The binder covered a surface formed by the target's N-terminal helix, the loop after it and the edge and face of a β-sheet. The target was a sensory transduction protein kinase from Enterobacteriaceae, possibly a single domain of it, and the binder was a 90-residue minibinder. All structures, and all verdicts on binding, were computed rather than measured.

Target: MSSATLVNDLLEQLENSPLPPRLLHLIIPAEAILDHAESVQKLRLAGCRIVLSQVGRDLQIFNSLKANMADYLLLDGELCANVQGNLMDEMLITIIQGHAQRLGMKTIAGPVVLPLVMDTLSGIGVDLIYGDVIADAQPLDLLVNSSYFAIN

Starting binder: HRRPAPRIYIRRGGLSDAELVRAIARALQILLRVALAWFKEDVLTPAEVEALSQAELEARLAAYLEGRDPEPWGSDPPDGVGVPQIYVEL

Predicted structure:
């Protein structure tokens, strides 16, 4: 996450747009929030949804998180993919889930392909579990140049 | 039948701050115009969307979004029509 100038410019764009800011999900590495907490909170207070990414095996970053810092925690995909048959990763996800719940954040796990992995994550209480939902999003540059956006 | 909600993805990558803000502003404009062509209750052809004034586009989209709160990576709401979303990986 970059400078205060970026945040102010983005806030201006959101003010001038008729679209509500909650349609905008900002995905930020968890380690970056520690250096940019004030800027991220300005965007969150304006209504943007904040998704912390790269939440994995390094509990030091996770333990530094406070209430009201973010809306969602996106679990590291490798951690989620290896949860079946890995007691340490299952325990870690359980700890992360419990702490996220206390901080008022929802957990997101994925991508998930195997039903047993889905069952394990669901049993732990992960709030959102996805397989290919992110893959369905369209890149902006493809959308601008495709028949999908032949409006311009 | 399932119709995917309009979802736009922006990766920071090598974009400058100014380029990123412009990409987000562009995505907001695109979402406003395309979302109406995708929603079942307000399904319009691209030509019909182009014929709407800016105020009409805004009013239709605001009415659709009332009471809807999108979850990232989430399923479409029970009424079968999704909520448009923009994802920005910073």
């Amino acid at each position: 996450m970059s400078s205060a100038t970026l945040v102010n410019d983005l806030l201006e764009q959101l003010e001038n747009s008729p679209l509500p800011p909650r349609l905008l999900h900002l995905i930020i590495p968890a380690e970056a929030i520690l250096d940019h907490a004030e800027s991220v909170q300005k965007l969150r207070l304006a209504g943007c949804r904040i998704v912390l990414s790269q939440v994995g095996r390094d509990l030091q970053i996770f333990n530094s998180l406070k209430a009201n810092m973010a809306d969602y925690l996106l679990l590291d995909g490798e951690l989620c993919a290896n949860v079946q048959g890995n007691l340490m990763d299952e325990m870690l996800i359980t700890i992360i889930q419990g702490h996220a719940q206390r901080l008022g954040m929802k957990t997101i796990a994925g991508p998930v392909v195997l039903p047993l992995v889905m069952d394990t994550l669901s049993g732990i209480g992960v709030d959102l579990i996805y397989g290919d939902v992110i893959a369905d999003a369209q890149p902006l540059d493809l959308l601008v140049n495709s028949s999908y956006f032949a409006i311009n | 039948h399932r119709r995917p909600a309009p979802r736009i993805y922006i990766r920071r990558g090598g974009l400058s701050d100014a380029e990123l803000v412009r990409a987000i502003a562009r995505a907001l404009q695109i979402l406003l115009r395309v979302a109406l062509a995708w929603f079942k209750e307000d399904v319009l052809t691209p030509a019909e969307v182009e014929a709407l004034s800016q105020a009409e586009l805004e009013a239709r989209l605001a009415a659709y979004l009332e009471g809807r709160d999108p979850e990232p990576w989430g399923s479409d709401p029970p009424d079968g029509v999704g909520v448009p979303q923009i994802y920005v990986e910073l």

Each step edited the incumbent, the best binder up to that point, and was compared with it.

## Step 1: R11Q, I30E, Y87F

Binder Tyr87, in strand 2, rested on target His25. Ile30 in helix 1 grazed target Leu140, and Arg11 in strand 1 had no lasting partner. Under these edits, predicted affinity moved upward, and the variant became the incumbent. The pose shifted and Phe87 reached target Ile27 as well as His25, while Gln11 and Glu30 held no stable contact. This step alone could not apportion credit.

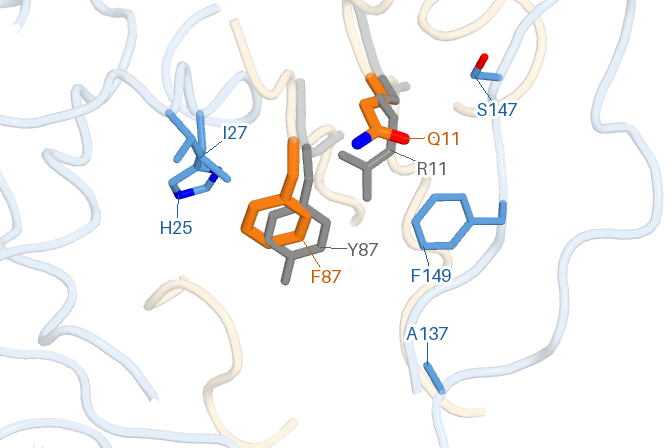
Y87F and R11Q with target His25, Ile27 and Phe149; old side chains are gray, new ones orange and target residues blue. Dashes in these pictures mark polar contacts in a single prediction; the discussion ignores those that don't recur across predictions.

## Step 2: E66R, V88I

Binder Glu66 in helix 3 lay against target Pro20. Val88 in strand 2 formed backbone hydrogen bonds with target His25 and Ile27 and touched Leu26. The variant's predicted affinity sank below the incumbent's. Ile88 kept the pairing and added target Leu24, while Arg66 added a backbone hydrogen bond to target Arg22. These gains did not explain the decline, though placing two arginines together may have been costly.

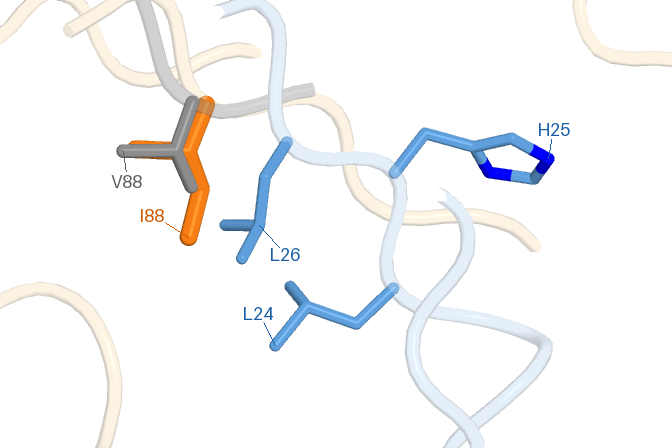
V88I with target Leu24, His25 and Leu26.

## Step 3: Q11R, F87Y

These edits restored two starting residues. Binder Gln11 had no regular partner, and Phe87 touched target His25 and Ile27. The modelled hold on the target was neither tighter nor looser, and the incumbent stayed. Tyr87 touched target His25 and Leu142, and Arg11 remained unengaged. Since only I30E was left from step 1, it probably accounted for that gain, although its contacts did not show why.

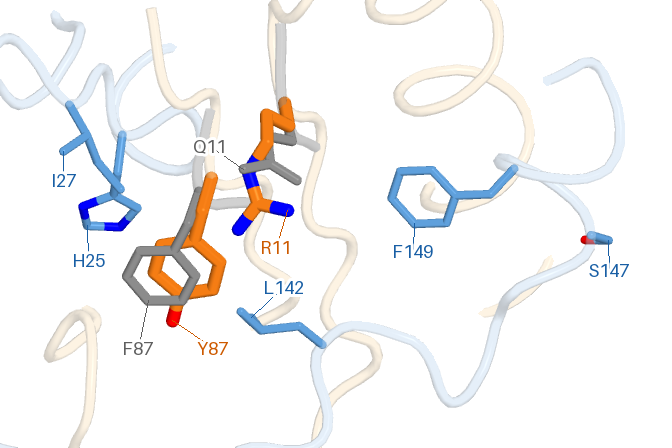
F87Y and Q11R with target His25, Ile27 and Leu142.

## Step 4: L28F, P72L

Binder Leu28 in helix 1 met target Gln13 and Ser17. Pro72, in the loop before strand 2, nestled among target His25, Tyr72, Ile108 and Leu128. With these edits, predicted binding suffered. Phe28 spread across target Leu14, Ser17, Leu19 and Leu24, while Leu72 lost target Leu128. Removing proline may have loosened the loop, or the phenyl ring may have crowded the helix.

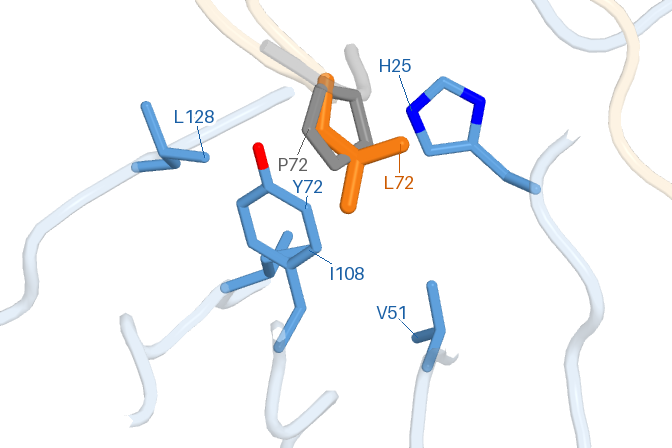
P72L with target His25, Tyr72, Ile108 and Leu128.

## Step 5: I86M, V88T

Binder Ile86 paired through its backbone with target Leu23 and His25 and touched Leu24. Val88 continued the pairing beside target Leu26. Under these edits, computed affinity moved sharply downward. The variant could not be placed reliably, so its contacts were unknown. Methionine lacks the β-branching that favors strands and threonine adds polarity, so either could have weakened this hydrophobic seam.

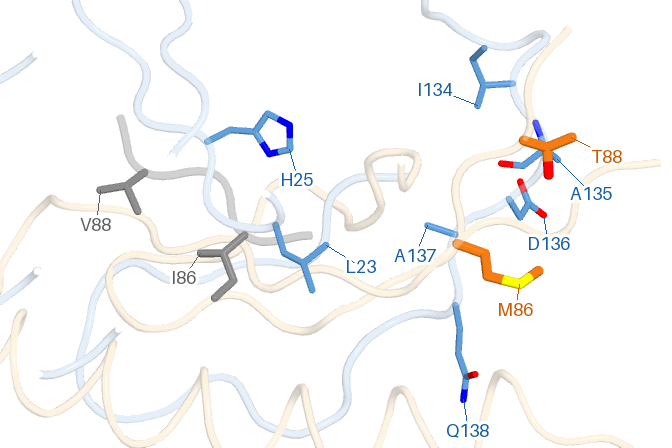
V88T and I86M laid onto the earlier design's pose, with target Leu23, His25 and Ile134.

## Step 6: R33Q, I86R

Binder Arg33 in helix 1 had no persistent contact, whereas Ile86 joined the target's strand beside Leu24. The variant's predicted affinity fell far below the incumbent's. The binder adopted another pose, with Arg86 only brushing target Ile129, Tyr130 and Ile134 and Gln33 unengaged. A charge was probably hard to bury in the strand pairing.

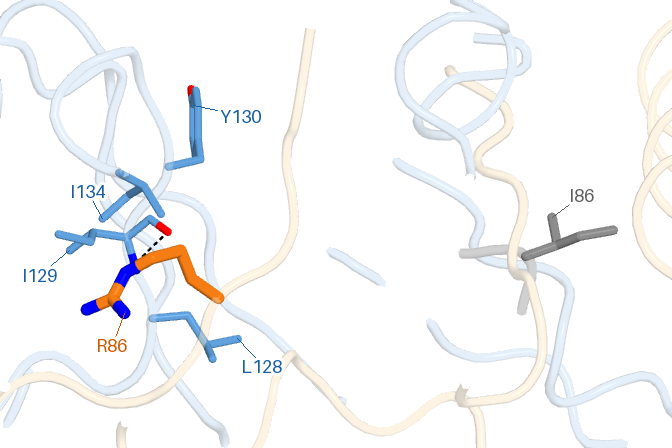
I86R with target Ile129, Tyr130 and Ile134, the old binder laid onto the new pose.

## Step 7: V21L, I24Y, L90Y

In binder helix 1, Val21 touched target Asp9, and Ile24 touched target Leu10 and Leu24. Terminal Leu90 bonded to the backbone of target Ile27 and lay against Met1 and Ile28. The predicted hold was looser. Tyr90 gained a hydrogen bond to target His36 but lost Met1, Leu21 switched to target Leu6, and Tyr24 kept only target Leu10. Larger side chains may have unseated helix 1, which also lost contacts at positions 17 and 25.

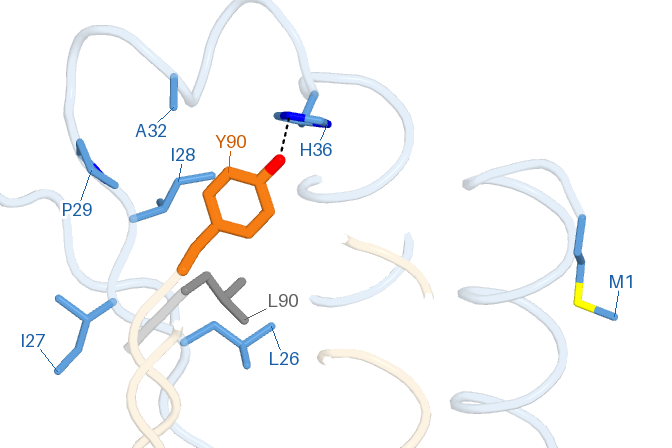
L90Y with target Met1, Ile27, Ile28 and His36.

## Step 8: R7K, A25S, Q85N

Binder Arg7 in strand 1 skimmed target Leu140, Ala25 in helix 1 faced target Gln13, and Gln85 in strand 2 lay on target His25. Modelled binding suffered badly. Ser25 hydrogen-bonded to target Gln13, Asn85 touched target Leu23 and His25, and Lys7 had no fixed partner. The pose shifted, separating binder Pro72 from target Ile108. Serine suits helices less than alanine, and asparagine suits strands less than glutamine, which may have contributed.

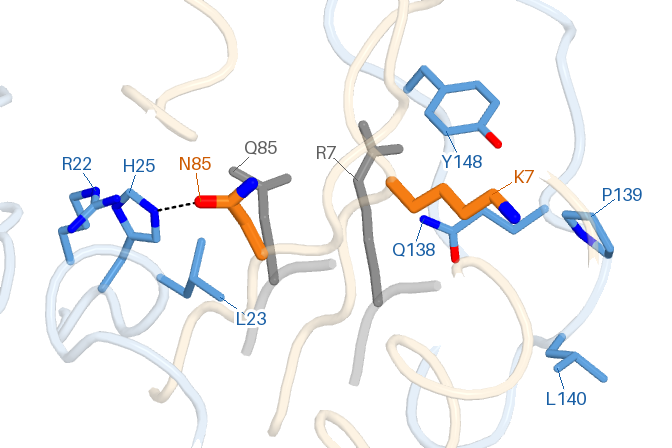
Q85N and R7K with target Leu23, His25 and Leu140.

## Step 9: Y9I, F87Y

Binder Tyr9 in strand 1 lightly touched target Ile27, Tyr148 and Phe149, while Phe87 covered target His25 and Ile27. Under this pair, predicted affinity moved downward. Tyr87 kept both partners, and Ile9 met target Leu140 instead. Because F87Y had been tolerated in step 3, Y9I was the likelier cause.

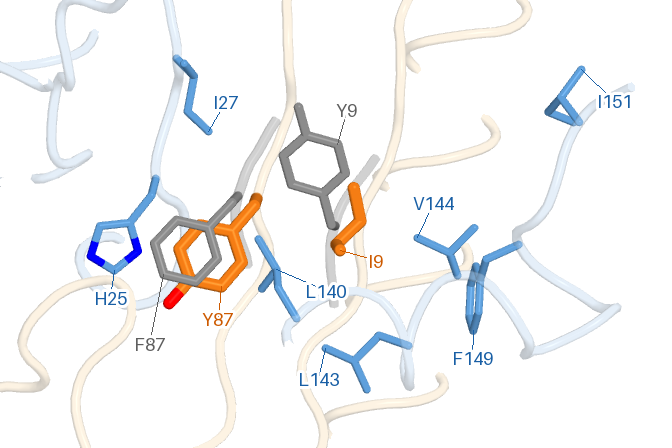
Y9I and F87Y with target His25, Ile27, Leu140 and Phe149.

## Step 10: R3K, D17N, A25G

Binder Asp17, at the start of helix 1, hydrogen-bonded to target Ser2 and touched Leu6. Ala25 met target Gln13, and Arg3 in the opening loop had no steady partner. The variant's expected affinity dropped below the incumbent's. Asn17 kept target Leu6 but lost the hydrogen bond, Gly25 scarcely reached target Gln13, and Lys3 stayed free. The lost bond and glycine's flexibility were both plausible causes.

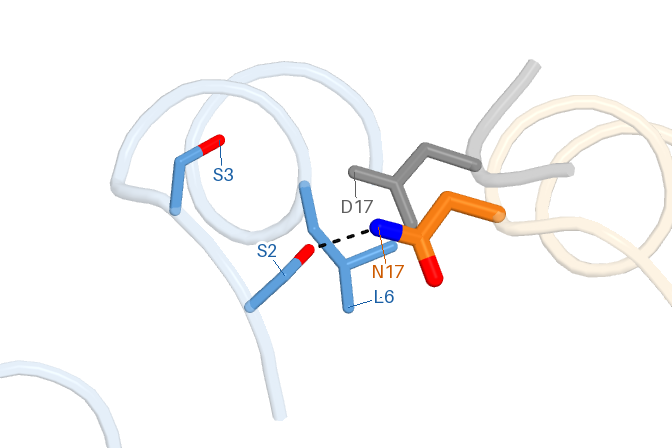
D17N with target Ser2, Ser3 and Leu6.

## Step 11: R26H, L28W, R33K

All three edits lay in binder helix 1. Arg26 grazed target Tyr148, Leu28 met target Gln13 and Ser17, and Arg33 was unengaged. The computed hold was looser. His26 and Lys33 behaved like their predecessors, but Trp28 stretched over target Leu14, Ser17, Leu19, Leu23 and Leu24. The pose shifted and the helix lost contacts with target Leu6 and Gln13. As in step 4, an aromatic ring may have been too bulky here.

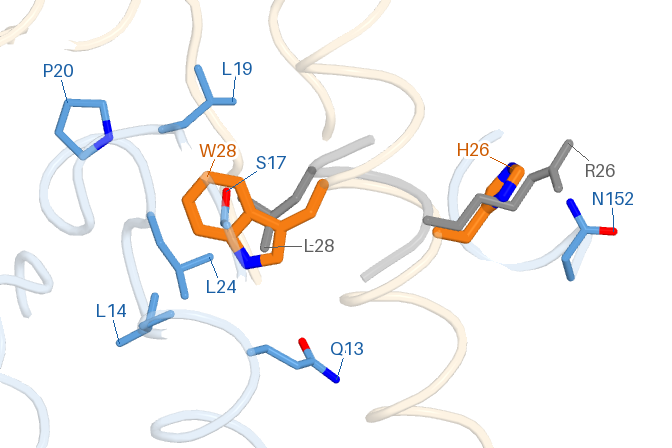
L28W and R26H with target Leu14, Ser17, Leu19 and Leu24.

## Step 12: A5R, Y9W

Binder Ala5 in the opening loop had no lasting contact, and Tyr9 brushed target Ile27, Tyr148 and Phe149. Predicted binding suffered. Arg5 stayed free, but in a shifted pose Trp9 lay on target His25, Val51 and Ile108. Binder Ile8 paired with the backbone of target Leu23, while binder Pro72 left target His25 and Tyr72. Strand 1 seemed to have displaced the loop from a site that the loop filled better.

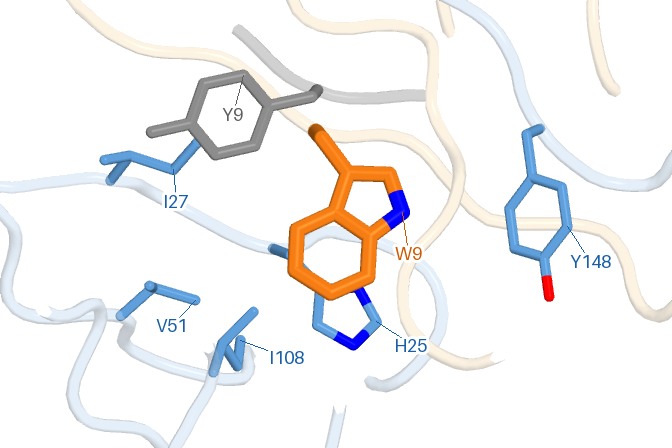
Y9W with target His25, Val51 and Ile108, the old binder laid onto the new pose.

## Step 13: W38L, W73V

Binder Trp38 in helix 1 had no stable partner, whereas loop residue Trp73 covered target Ile27, Ile108 and Tyr130. Under these edits, modelled affinity moved steeply downward. Neither new residue held a contact, the pose shifted, and binder Pro72 lost target His25. Valine was probably too small to fill the hydrophobic patch that the indole had occupied.

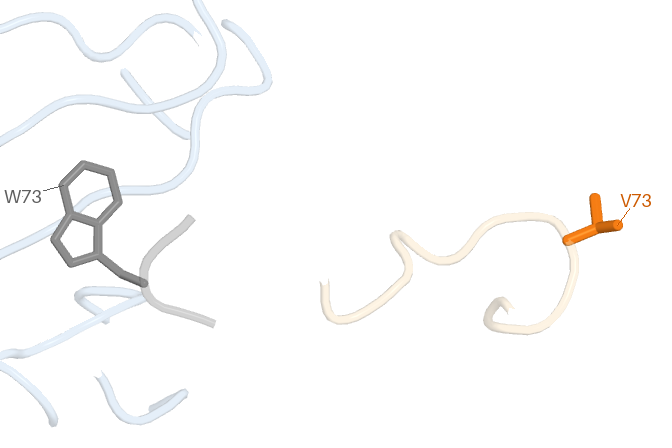
W73V, the old binder laid onto the new pose, with no target residue close enough to be drawn.

## Step 14: D17F, R22K, L65E

Binder Asp17 engaged target Ser2 and Leu6, and binder Arg22 in helix 1 skimmed target Tyr148. Leu65 in helix 3 touched target Pro20 and made a backbone hydrogen bond to target Arg22. The variant's predicted affinity sank far below the incumbent's. In a shifted pose, Phe17 touched its old partners without the hydrogen bond, Lys22 was free, and Glu65 formed a salt bridge with target Arg22. That bridge may not have repaid the loss of a hydrophobic side chain beside target Pro20.

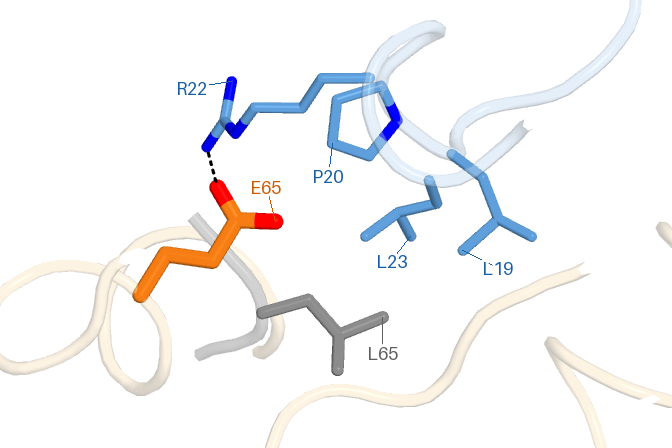
L65E with target Leu19, Pro20, Arg22 and Leu23.

## Step 15: I8V, A23E, E66D

Binder Ile8 in strand 1 grazed target Leu143, Ala23 in helix 1 lay against target Tyr148, and Glu66 against target Pro20. The predicted hold was looser. Val8 brushed target Phe149, Glu23 lost its contact, and Asp66 exchanged target Pro20 for a backbone hydrogen bond to target Arg22. Reduced nonpolar contact was a possible cause.

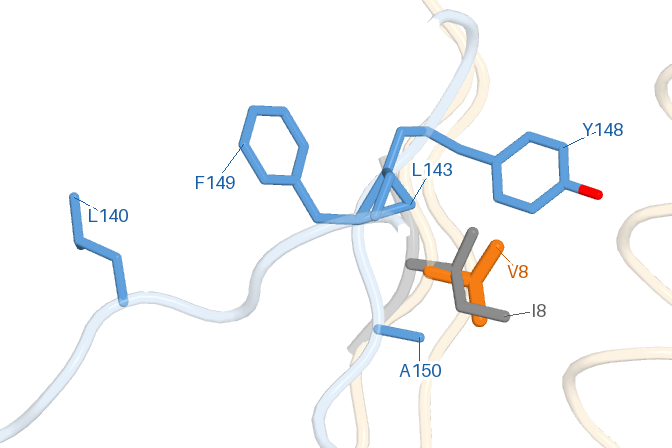
I8V with target Leu143, Tyr148 and Phe149.

## Step 16: D17E, P72H, V83L

Binder Asp17 met target Ser2 and Leu6, and Pro72 sat among target His25, Tyr72, Ile108 and Leu128. Loop residue Val83 just reached target Leu23. Computed binding suffered severely. The pose shifted, Glu17 bonded to target Ser3 and Ser39, Leu83 grazed target Asn145, and His72 held no contact. Together with step 4, this suggested that the site favored a compact, rigid proline.

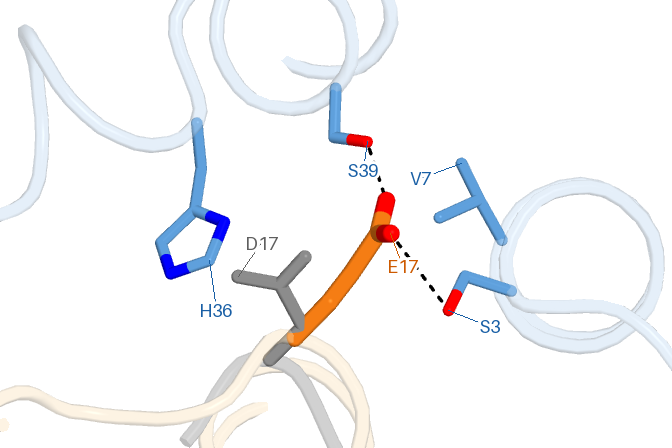
D17E with target Ser3, His36 and Ser39, the old binder laid onto the new pose.

## Step 17: A5K, V21I, F87L

Binder Ala5 was unengaged, Val21 touched target Asp9, and Phe87 spanned target His25 and Ile27. Under these edits, predicted affinity moved downward. In a shifted pose, Ile21 met target Leu6, Asp9, Leu10 and Gln13, Lys5 skimmed target Asp136, and Leu87 kept only target His25. Losing the flat ring at 87 may have mattered, as may extra bulk at 21.

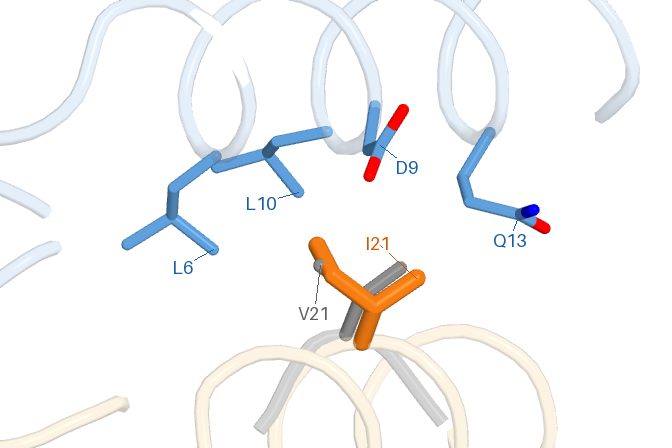
V21I with target Leu6, Asp9, Leu10 and Gln13.

## Step 18: W38R, V81I

Neither binder Trp38 in helix 1 nor Val81 in the loop before strand 2 had a lasting target contact. The variant's predicted affinity rose above the incumbent's, and both edits were kept. Arg38 hydrogen-bonded to the backbone of target Asn152, while Ile81 remained unengaged. A long, positive side chain plausibly suited the target's C-terminus, though the edits were never tested separately.

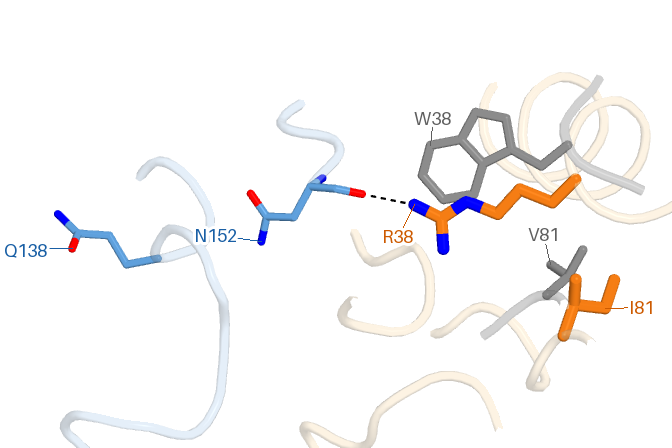
W38R and V81I with target Gln138 and Asn152.

## The resulting design

The best design carried R11Q, I30E, Y87F, W38R and V81I. It was predicted to bind far better than the starting binder, with a confidently modelled interface. Its Glu30 now lay against target Phe149.

Final binder: HRRPAPRIYIQRGGLSDAELVRAIARALQELLRVALARFKEDVLTPAEVEALSQAELEARLAAYLEGRDPEPWGSDPPDGIGVPQIFVEL

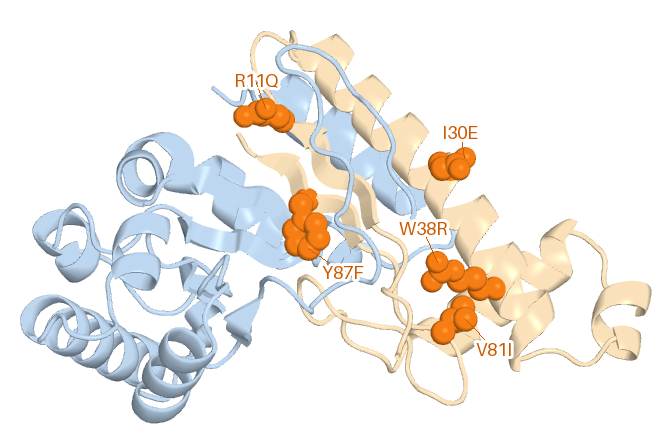
The final complex, with the target pale blue, the binder pale orange and side chains that differ from the start as orange spheres.

## What this target wanted

The predictions favored a binder strand paired with target Leu23, His25 and Ile27, with β-branched, hydrophobic Ile86 and Val88 and either phenylalanine or tyrosine at 87. Beside it, rigid binder Pro72 and large, aromatic Trp73 covered the patch around target Ile108, Leu128 and Tyr130. Binder Asp69 supplied salt bridges to target Arg22 and Arg49, and Leu65 gave nonpolar cover to target Pro20.

Against the target's first helix, the predictions favored binder Asp17 followed by small or medium aliphatic residues: Val21, Ile24, Ala25 and Leu28. Toward the target's C-terminal tail, they favored keeping binder Tyr9 and adopting Glu30 and probably Arg38.

The changes to avoid were polar or unbranched replacements at binder positions 86 and 88, aromatic bulk at 24 and 28, and loss of Pro72 or Trp73. Extra contacts alone often accompanied weaker predicted binding. Because edits came in groups, these preferences for individual positions remained inferences.